Reading an antibody interface on a ficolin-2-like protein

The starting design is an antibody Fv that sits on a ficolin-2-like protein from Eumetazoa.

Target: MVYPRDNLGGFLVFCDMDTDGGGWTVFQRRQDGTVDFYRGWADYKTGFPSNLNGEFWLGNDNLYRLAVQKVYRLRVDLEDVEGNTAYAAYDTFAISPESQNYKLHIGTYSGTAGDSLMLHDGKPFSTKDRDNDDRTYSCAQSHKGAWWYTSCHYSNLNGLYHLGTHGSFADGVIWYHWKGHNYSLKRTEMKIRPAP

Starting design: VH: QVQLLESGAVLARPGTSVKISCKASGFTFTNSWTHWVKQRPGQGLEWIGGNNPESGKTMYDPKFQGRVTITADTSTSTVFMELSSLRSEDTAVYYCARFDPNPILYWGQGTLVTVSS VL: DIQMTQSPSSLSASVGDRVTITCKASQDIIYLDSWYQQKPEKAPKSLIYYTSYLVDGVPSRFSGSGSGTDYTLTISSLQPEDFATYYCLQDSYLPLTFGGGTKVEIK

Modelled complex:
């Protein structure tokens, strides 16, 4: 349970106390394909599902309330279907409020997965029913997800759970610089921790 | 079964205006721009402009700025292009085009506009 | 604005020939959105999207490839119905820009 300083009440979070010294708040997880991530703006705003022990999205409002408190850093942990792992880390992380469409702000990359999020820096969030991307059609509908799309993406962690190689273009759980546009990851976690 | 149906051919005099319609069916009308493309006889494809019917945003190629107006009617899923101050070099086929979810650009049948004195 | 430079502007080939058409973008695009075929007095017809994916019903002799700024359309064994003009298009950024076209003619 986390209580942001805005006095709007608390909400439950999942904490990762093991990875890289612990203290991470997880806001996204993919692991088994049991949760539908091809959802609209309202669901991404409030978060889904209520159970944080499986797959989930914390909610853009909840994520904003956390990230505005301090300077946070971002870690993205990835696993392919063969059990190989990689990560990406960004030394700052924030999103704008809903009035600015939850625009992504990230800092300097480090890690082993390659930088598949820099393209998305400064971009607003889009869902299948709210198109804020840079193309003249919906990237969210084309790639079956919700993300900070541009034209369209190098990452799509909220995409379809194809689990491994897939023929459909770039609509899986994607981290391009690690496994390309036609490989859907087995496990992802996106997590934030206050910067030192 | 996506389809774009344009209005019929037009014969016009120089200095007048023409308005072309493009009715969409089988598309998700919101979240996709309608583009207008010009092709002079024996020439390549040239983008004129486009319109986002949900936001009302419109963009024009500078060559057509000031002479072209693109509008949309979301209740009928129809986009319009009006070209004013017609000249002989405006004689061309005018296509409307829209993307479908698998970013395949679908084309109308084309509207021939002939400008002659 | 992104300029799409298509080459050659025309070519002559025989039935059965392998044909390659190129497009070069003036800056990096994430992926080329499509290649189009146009026959006289007809609207353009989509062949390829996402650089290398065939539109349903397009014969497998057509293929696309490329990355960054350099993209190609290949016809592995030219057929009589393939004599047409071919265009590339980028729609990563507005304004939409087309290549100048490549007319494929019978030798």
């Amino acid at each position: 349970m986390v209580y942001p300083r805005d006095n709007l009440g608390g909400f439950l979070v999942f904490c990762d106390m093991d990875t890289d010294g612990g203290g991470w708040t997880v806001f996204q997880r993919r692991q088994d394909g049991t949760v539908d991530f091809y959802r609209g703006w309202a669901d991404y705003k409030t978060g889904f599902p209520s159970n944080l022990n499986g797959e989930f999205w914390l909610g853009n409002d909840n994520l904003y309330r956390l990230a505005v408190q301090k300077v946070y850093r971002l870690r993205v942990d990835l696993e392919d279907v063969e059990g190989n792992t990689a990560y990406a880390a960004y030394d700052t992380f924030a999103i704008s409020p809903e009035s600015q469409n939850y625009k992504l702000h990230i800092g300097t990359y480090s890690g082993t997965a390659g930088d598949s999020l820099m393209l998305h820096d400064g971009k607003p969030f889009s869902t299948k029913d709210r198109d804020n991307d840079d193309r003249t059609y919906s990237c969210a509908q084309s790639h079956k997800g919700a993300w900070w799309y541009t034209s369209c993406h190098y990452s799509n962690l909220n995409g379809l759970y194809h689990l491994g190689t897939h023929g459909s273009f770039a609509d899986g759980v994607i981290w391009y610089h690690w496994k390309g546009h036609n490989y859907s990851l087995k496990r992802t976690e996106m997590k934030i921790r206050p910067a030192p | 079964q996506v389809q774009l149906l344009e209005s019929g051919a037009v014969l016009a005099r120089p200095g007048t205006s023409v308005k072309i319609s493009c009715k969409a069916s089988g598309f998700t009308f919101t979240n996709s721009w309608t583009h207008w493309v010009k092709q002079r006889p024996g020439q390549g494809l040239e983008w004129i402009g486009g319109n986002n019917p949900e936001s009302g945003k419109t963009m024009y190629d500078p060559k057509f700025q000031g002479r072209v107006t693109i509008t949309a009617d979301t209740s009928t899923s129809t986009v319009f292009m009006e070209l004013s101050s017609l000249r002989s070099e405006d004689t061309a086929v005018y296509y409307c085009a829209r993307f479908d979810p698998n970013p395949i650009l679908y084309w109308g049948q084309g509207t021939l506009v002939t400008v002659s004195s | 604005d992104i300029q799409m430079t298509q080459s050659p502007s025309s070519l002559s080939a025989s039935v059965g020939d392998r044909v390659t058409i190129t497009c070069k973008a003036s800056q990096d695009i994430i992926y080329l959105d499509s290649w189009y075929q146009q026959k006289p007095e007809k609207a353009p017809k989509s062949l390829i999207y996402y650089t290398s994916y065939l539109v349903d019903g397009v014969p497998s002799r057509f293929s696309g490839s490329g990355s960054g700024t350099d993209y190609t359309l290949t016809i592995s064994s030219l057929q009589p119905e393939d004599f047409a003009t071919y265009y590339c298009l980028q729609d990563s950024y507005l304004p939409l820009t087309f290549g100048g076209g490549t007319k494929v003619e019978i030798k």

Numbering is sequential along each chain. Binder residues are marked heavy or light, and unmarked residues are the target's. The heavy chain meets T136, Y137 and S142, while the light chain surrounds R135 and reaches T136, H143, S151, G167 to F169 and N182. The effect of each replacement is inferred by computation, so structures and outcomes alike are predicted, not measured.

The starting design is the current lead.

1. Problem: Light Y31 (CDR-L1) rests against R135 and F169, and light L94 (CDR-L3) against T136. True or false: light Y31K with light L94F is predicted to outperform the current lead. Solution: False, it falls far short. No reliable pose emerges. Lysine may repel R135, or phenylalanine may crowd T136.

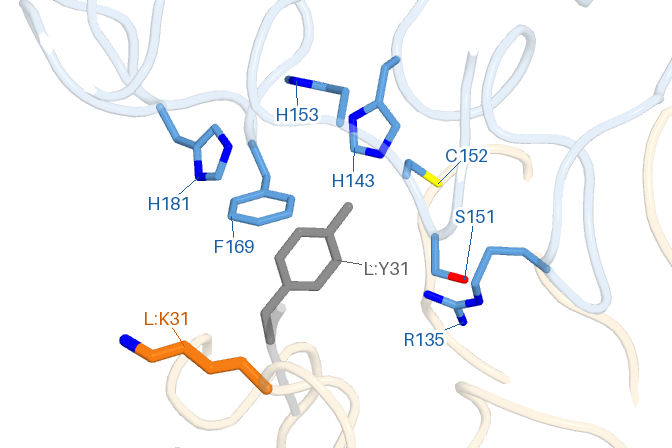
Light Y31K near R135 and F169, with old side chains gray, new ones orange and target residues blue. Here and below, any dashes link polar atoms that lie close in one sampled model; some don't hold up in repeat predictions, and the text doesn't count them.

2. Problem: Heavy F99 (CDR-H3) lies against Y137, while light S92 (CDR-L3) hydrogen-bonds to R135 and, through backbone, S151. What do heavy F99I and light S92D do to predicted affinity? Solution: They lower it sharply. The binder's placement becomes uncertain. Isoleucine may cover Y137 poorly, though either replacement could be responsible.

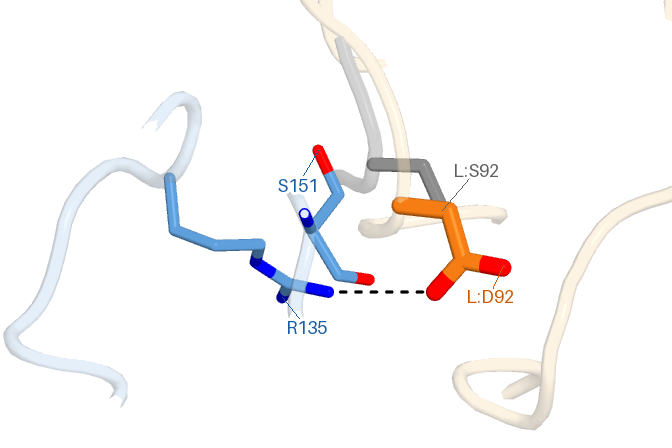
Light S92D near R135 and S151.

3. Problem: Heavy N31 (CDR-H1) grazes D131, S138 and Q141, and light D33 (CDR-L1) forms a salt bridge with R135. Is heavy N31H with light D33H a predicted upgrade? Solution: No, a large downgrade, without a dependable pose. Histidine cannot supply aspartate's negative charge, a plausible cause.

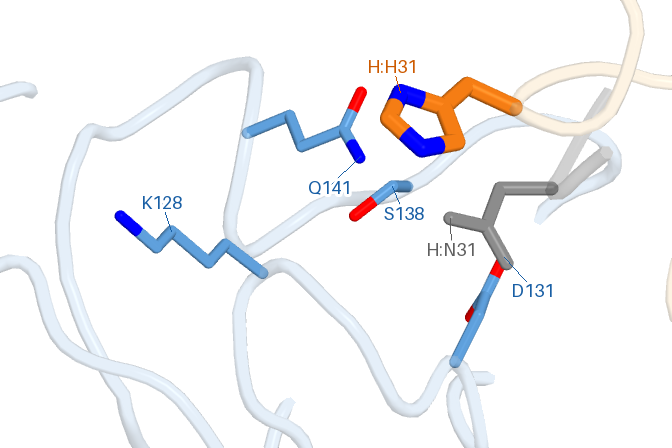
Heavy N31H near D131, S138 and Q141.

4. Problem: Light D33 and light S92 both bond to R135. Sort light D33N with light S92P by prediction: stronger binder, weaker binder or no change. Solution: Much weaker, with no settled pose. Asparagine lacks the charge and proline the hydroxyl, so R135 may lose both partners.

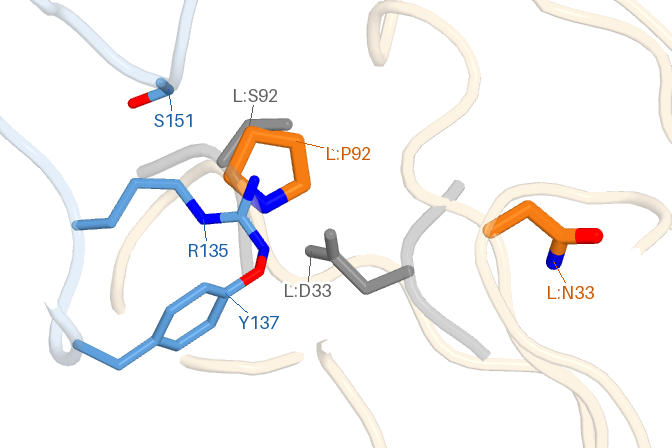
Light S92P and light D33N near R135, Y137 and S151.

5. Problem: Heavy H35 (CDR-H1) touches and hydrogen-bonds to T136, and light Y50 (CDR-L2) leans on H143 and F169. Is the design with heavy H35D and light Y50I a poorer predicted binder? Solution: Yes, far poorer. Its position is unresolved. Both replacements remove rings that probably fit these surfaces better.

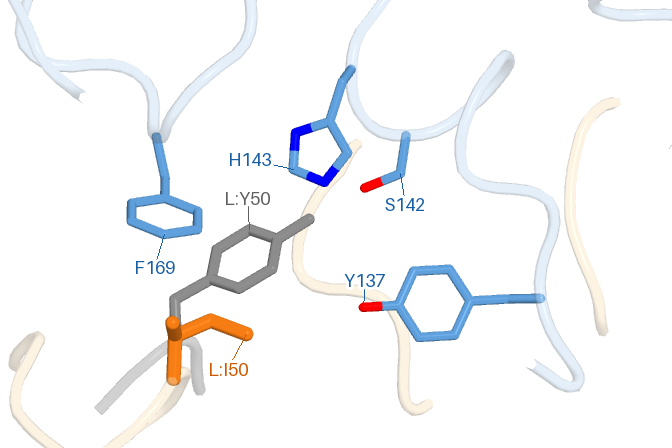
Light Y50I near H143 and F169.

6. Problem: Heavy N31 only brushes the target, while light S92 bonds to R135 and S151. Rate heavy N31F with light S92H for predicted binding: helps, hurts or neutral? Solution: Helps, and this design becomes the current lead. Heavy F31 packs against Y137, S138 and Q141. Light H92 keeps the backbone bond to S151 and nestles against it. Its bond to R135 goes, but light I29 and light Y31 each gain one. Broader contact probably helps, though neither replacement can be credited alone.

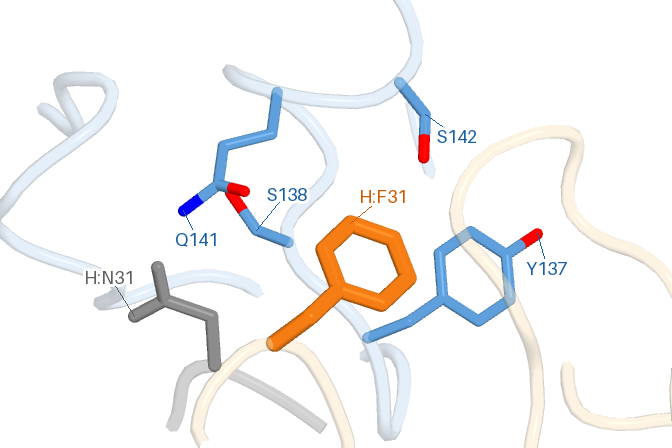
Heavy N31F near Y137, S138 and Q141, with the old binder laid onto the new pose.

7. Problem: Light I29 (CDR-L1) makes a backbone bond to R135. Light Y53 (CDR-L2) covers G167 to F169 and hydrogen-bonds to N182 and the G167 backbone. True or false: light I29V with light Y53H is predicted to outperform the current lead. Solution: False, it underperforms. Light V29 keeps its bond, but light H53 retains only the F169 contact, suggesting that histidine lacks tyrosine's reach.

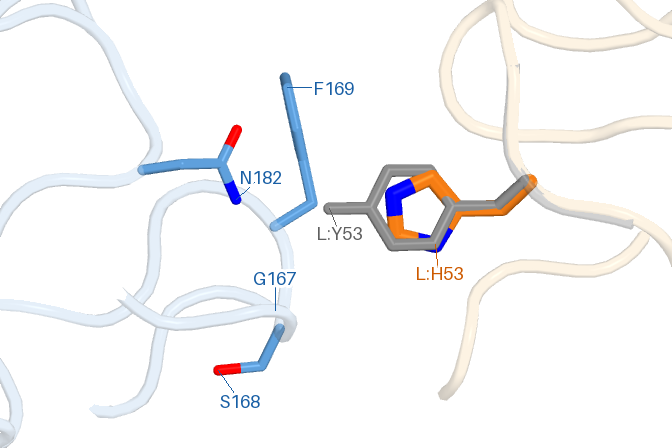
Light Y53H near G167, S168, F169 and N182.

8. Problem: Heavy P103 (CDR-H3) touches Y137, and light V55 (CDR-L2) has no lasting target contact. What do heavy P103G and light V55M do to predicted affinity? Solution: They raise it, and both carry forward. Neither new residue steadily touches the target. Light D28 gains contact with Y154, while hydrogen bonds to R135, T136 and Y137 disappear. Glycine may let the loop relax, but the contacts do not explain the gain.

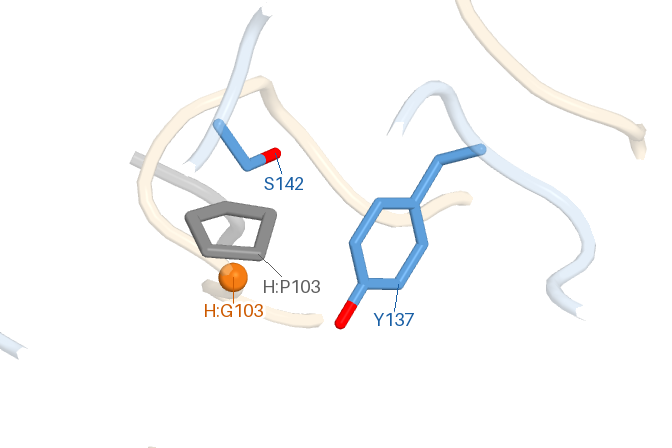
Heavy P103G near Y137 and S142.

9. Problem: Light I30 (CDR-L1) now rests on L119 and Y154, and light D33 pairs with R135. Is light I30M with light D33F a predicted upgrade? Solution: No, a steep downgrade, with no trustworthy pose. Phenylalanine puts nonpolar bulk where R135 had a countercharge, the likelier problem.

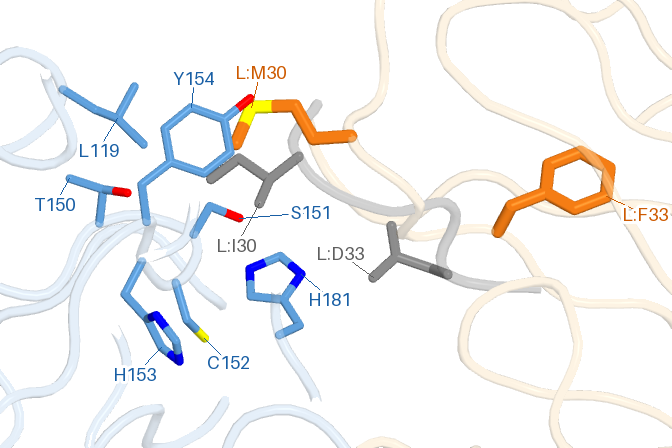
Light I30M and light D33F near L119, S151 and Y154.

10. Problem: Heavy F99 contacts Y137, and heavy P101 (CDR-H3) makes a backbone bond to S142. Sort heavy F99S with heavy P101R: predicted stronger, weaker or unchanged? Solution: Much weaker. Heavy S99 loses Y137, as does heavy S32, and heavy R101 merely skims S142. Serine is probably too small, and losing proline may loosen the loop.

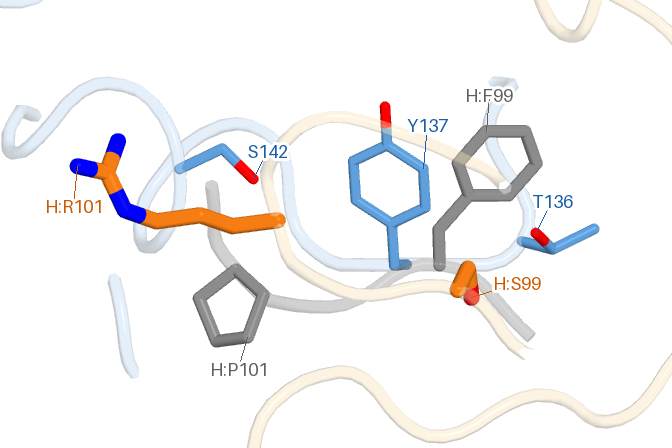
Heavy P101R and heavy F99S near T136, Y137 and S142.

11. Problem: Light Y50 meets H143 and F169, while light Y93 (CDR-L3) touches D134 and hydrogen-bonds to T150. Is the design with light Y50F and light Y93L a poorer predicted binder? Solution: No, it is about equivalent, and the current lead stays. Light F50 keeps both contacts, while light L93 holds none. The first tyrosine's hydroxyl and the second's contacts appear dispensable.

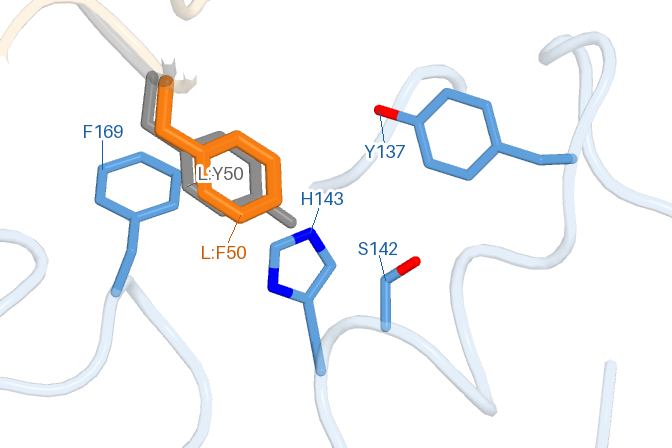
Light Y50F near H143 and F169.

12. Problem: Heavy W33 (CDR-H1) packs against T136, and their backbones hydrogen-bond. Light Y93 meets D134 and T150. Rate heavy W33S with light Y93E for predicted binding: helps, hurts or neutral? Solution: Hurts badly, leaving no clear pose. Tryptophan's bulk may support the backbone pairing, and glutamate could also repel D134.

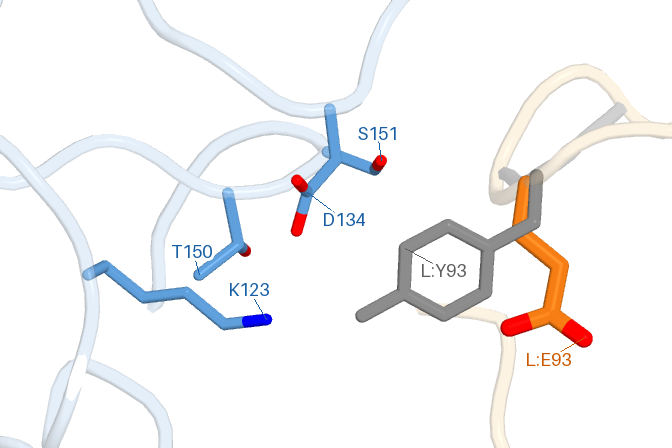
Light Y93E near D134 and T150.

13. Problem: Light D33 pairs with R135, and light Y50 contacts H143 and F169. True or false: light D33M with light Y50F is predicted to outperform the current lead. Solution: False, it does far worse and has no reliable placement. Light Y50F was tolerated in design 11, which points to the lost salt bridge.

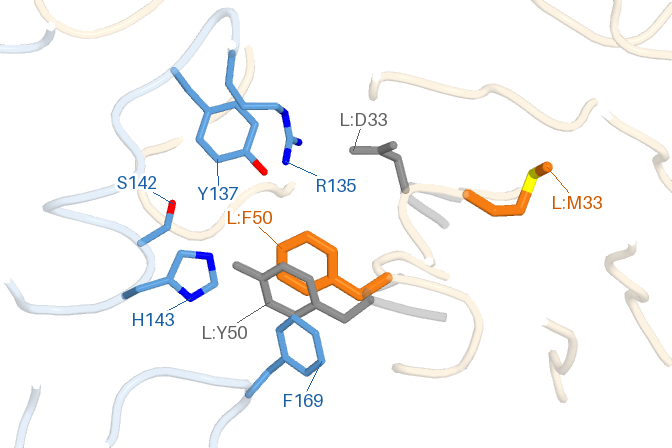
Light Y50F and light D33M near R135, H143 and F169.

14. Problem: Heavy F99 lies against Y137. Light Y53 covers G167 and F169, bonding to their backbones and to N182. What do heavy F99Y and light Y53D do to predicted affinity? Solution: They lower it greatly. Heavy Y99 keeps Y137, but light D53 hardly reaches G167 and F169, making the short aspartate the main suspect. The heavy chain also trades contacts with Q141 and S142 for D131 and K144.

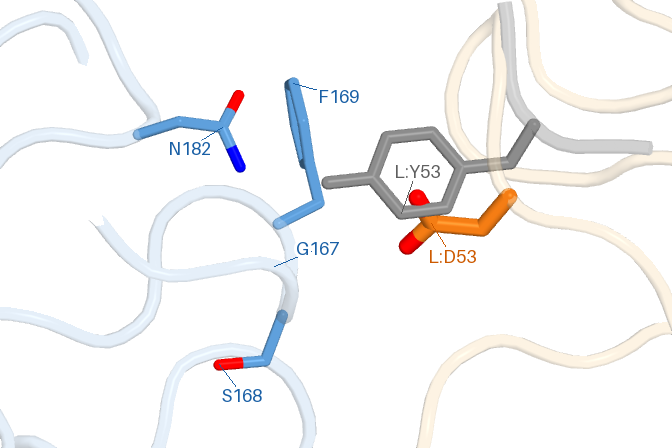
Light Y53D near G167, F169 and N182.

15. Problem: Light I29 grazes R135 and S151. Light D91 (CDR-L3) touches and hydrogen-bonds to T136 and makes a backbone bond to R135. Is light I29T with light D91T a predicted upgrade? Solution: No, a downgrade. Light T29 brushes only S151. Light T91 and light H92 add bonds to R135, but light T91 leaves T136 and light Y50 leaves H143. Neutral bonds may not make up for a lost negative charge near R135.

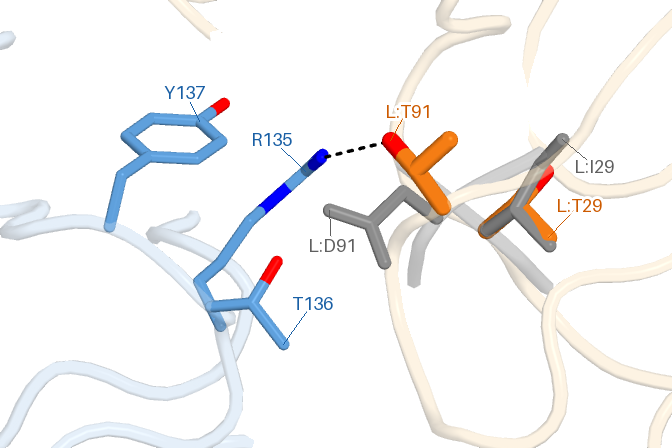
Light D91T and light I29T near R135, T136 and Y137.

16. Problem: Heavy W33 and heavy F99 press against T136 and Y137, respectively. Sort heavy W33K with heavy F99E: predicted stronger, weaker or unchanged? Solution: Much weaker, with no convincing pose. Flexible, charged side chains probably cover these neutral residues poorly.

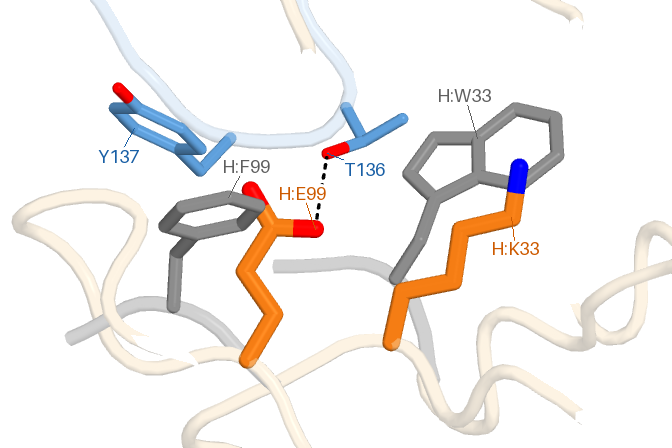
Heavy F99E and heavy W33K near T136 and Y137.

17. Problem: Heavy N102 (CDR-H3) has no persistent target contact, and light Y93 meets D134 and T150. Is the design with heavy N102D and light Y93S a poorer predicted binder? Solution: No, it is better and becomes the current lead. Neither new residue makes steady contact with the target, so the contacts leave this gain unexplained.

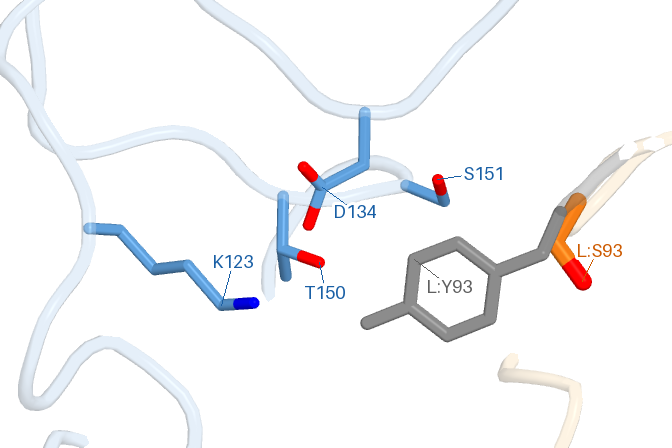
Light Y93S near D134 and T150.

The best design carries heavy N31F, P103G and N102D, and light S92H, V55M and Y93S. It is predicted to bind far better than the start, with moderate confidence in its interface.

Final design: VH: QVQLLESGAVLARPGTSVKISCKASGFTFTFSWTHWVKQRPGQGLEWIGGNNPESGKTMYDPKFQGRVTITADTSTSTVFMELSSLRSEDTAVYYCARFDPDGILYWGQGTLVTVSS VL: DIQMTQSPSSLSASVGDRVTITCKASQDIIYLDSWYQQKPEKAPKSLIYYTSYLMDGVPSRFSGSGSGTDYTLTISSLQPEDFATYYCLQDHSLPLTFGGGTKVEIK

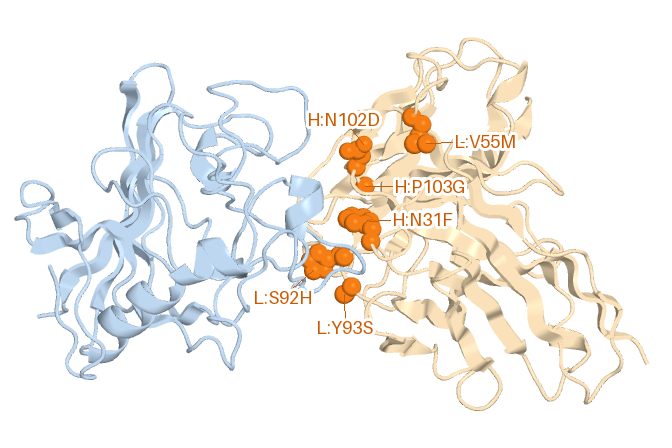
The final complex, with the target pale blue, the binder pale orange and side chains differing from the start as orange spheres.

The predictions favor a binder that grips R135 to Y137. R135 wants negative charge from light D33, with light D91 and light Y31 nearby. T136 suits heavy W33, heavy H35 and light L94, and Y137 suits aromatic rings at heavy 31 and 99. Heavy P101 supplies a backbone bond to S142. Around F169, the predictions favor tyrosine or phenylalanine at light 50 and the long reach of tyrosine at light 53. Light H92 against S151, and light D28 and light I30 against Y154, extend the interface, while light 93 needs no large side chain.

Because replacements come in pairs, these individual preferences are inferences. They argue against removing the charges beside R135, shortening light Y53, or putting small or charged side chains at heavy 33 and 99.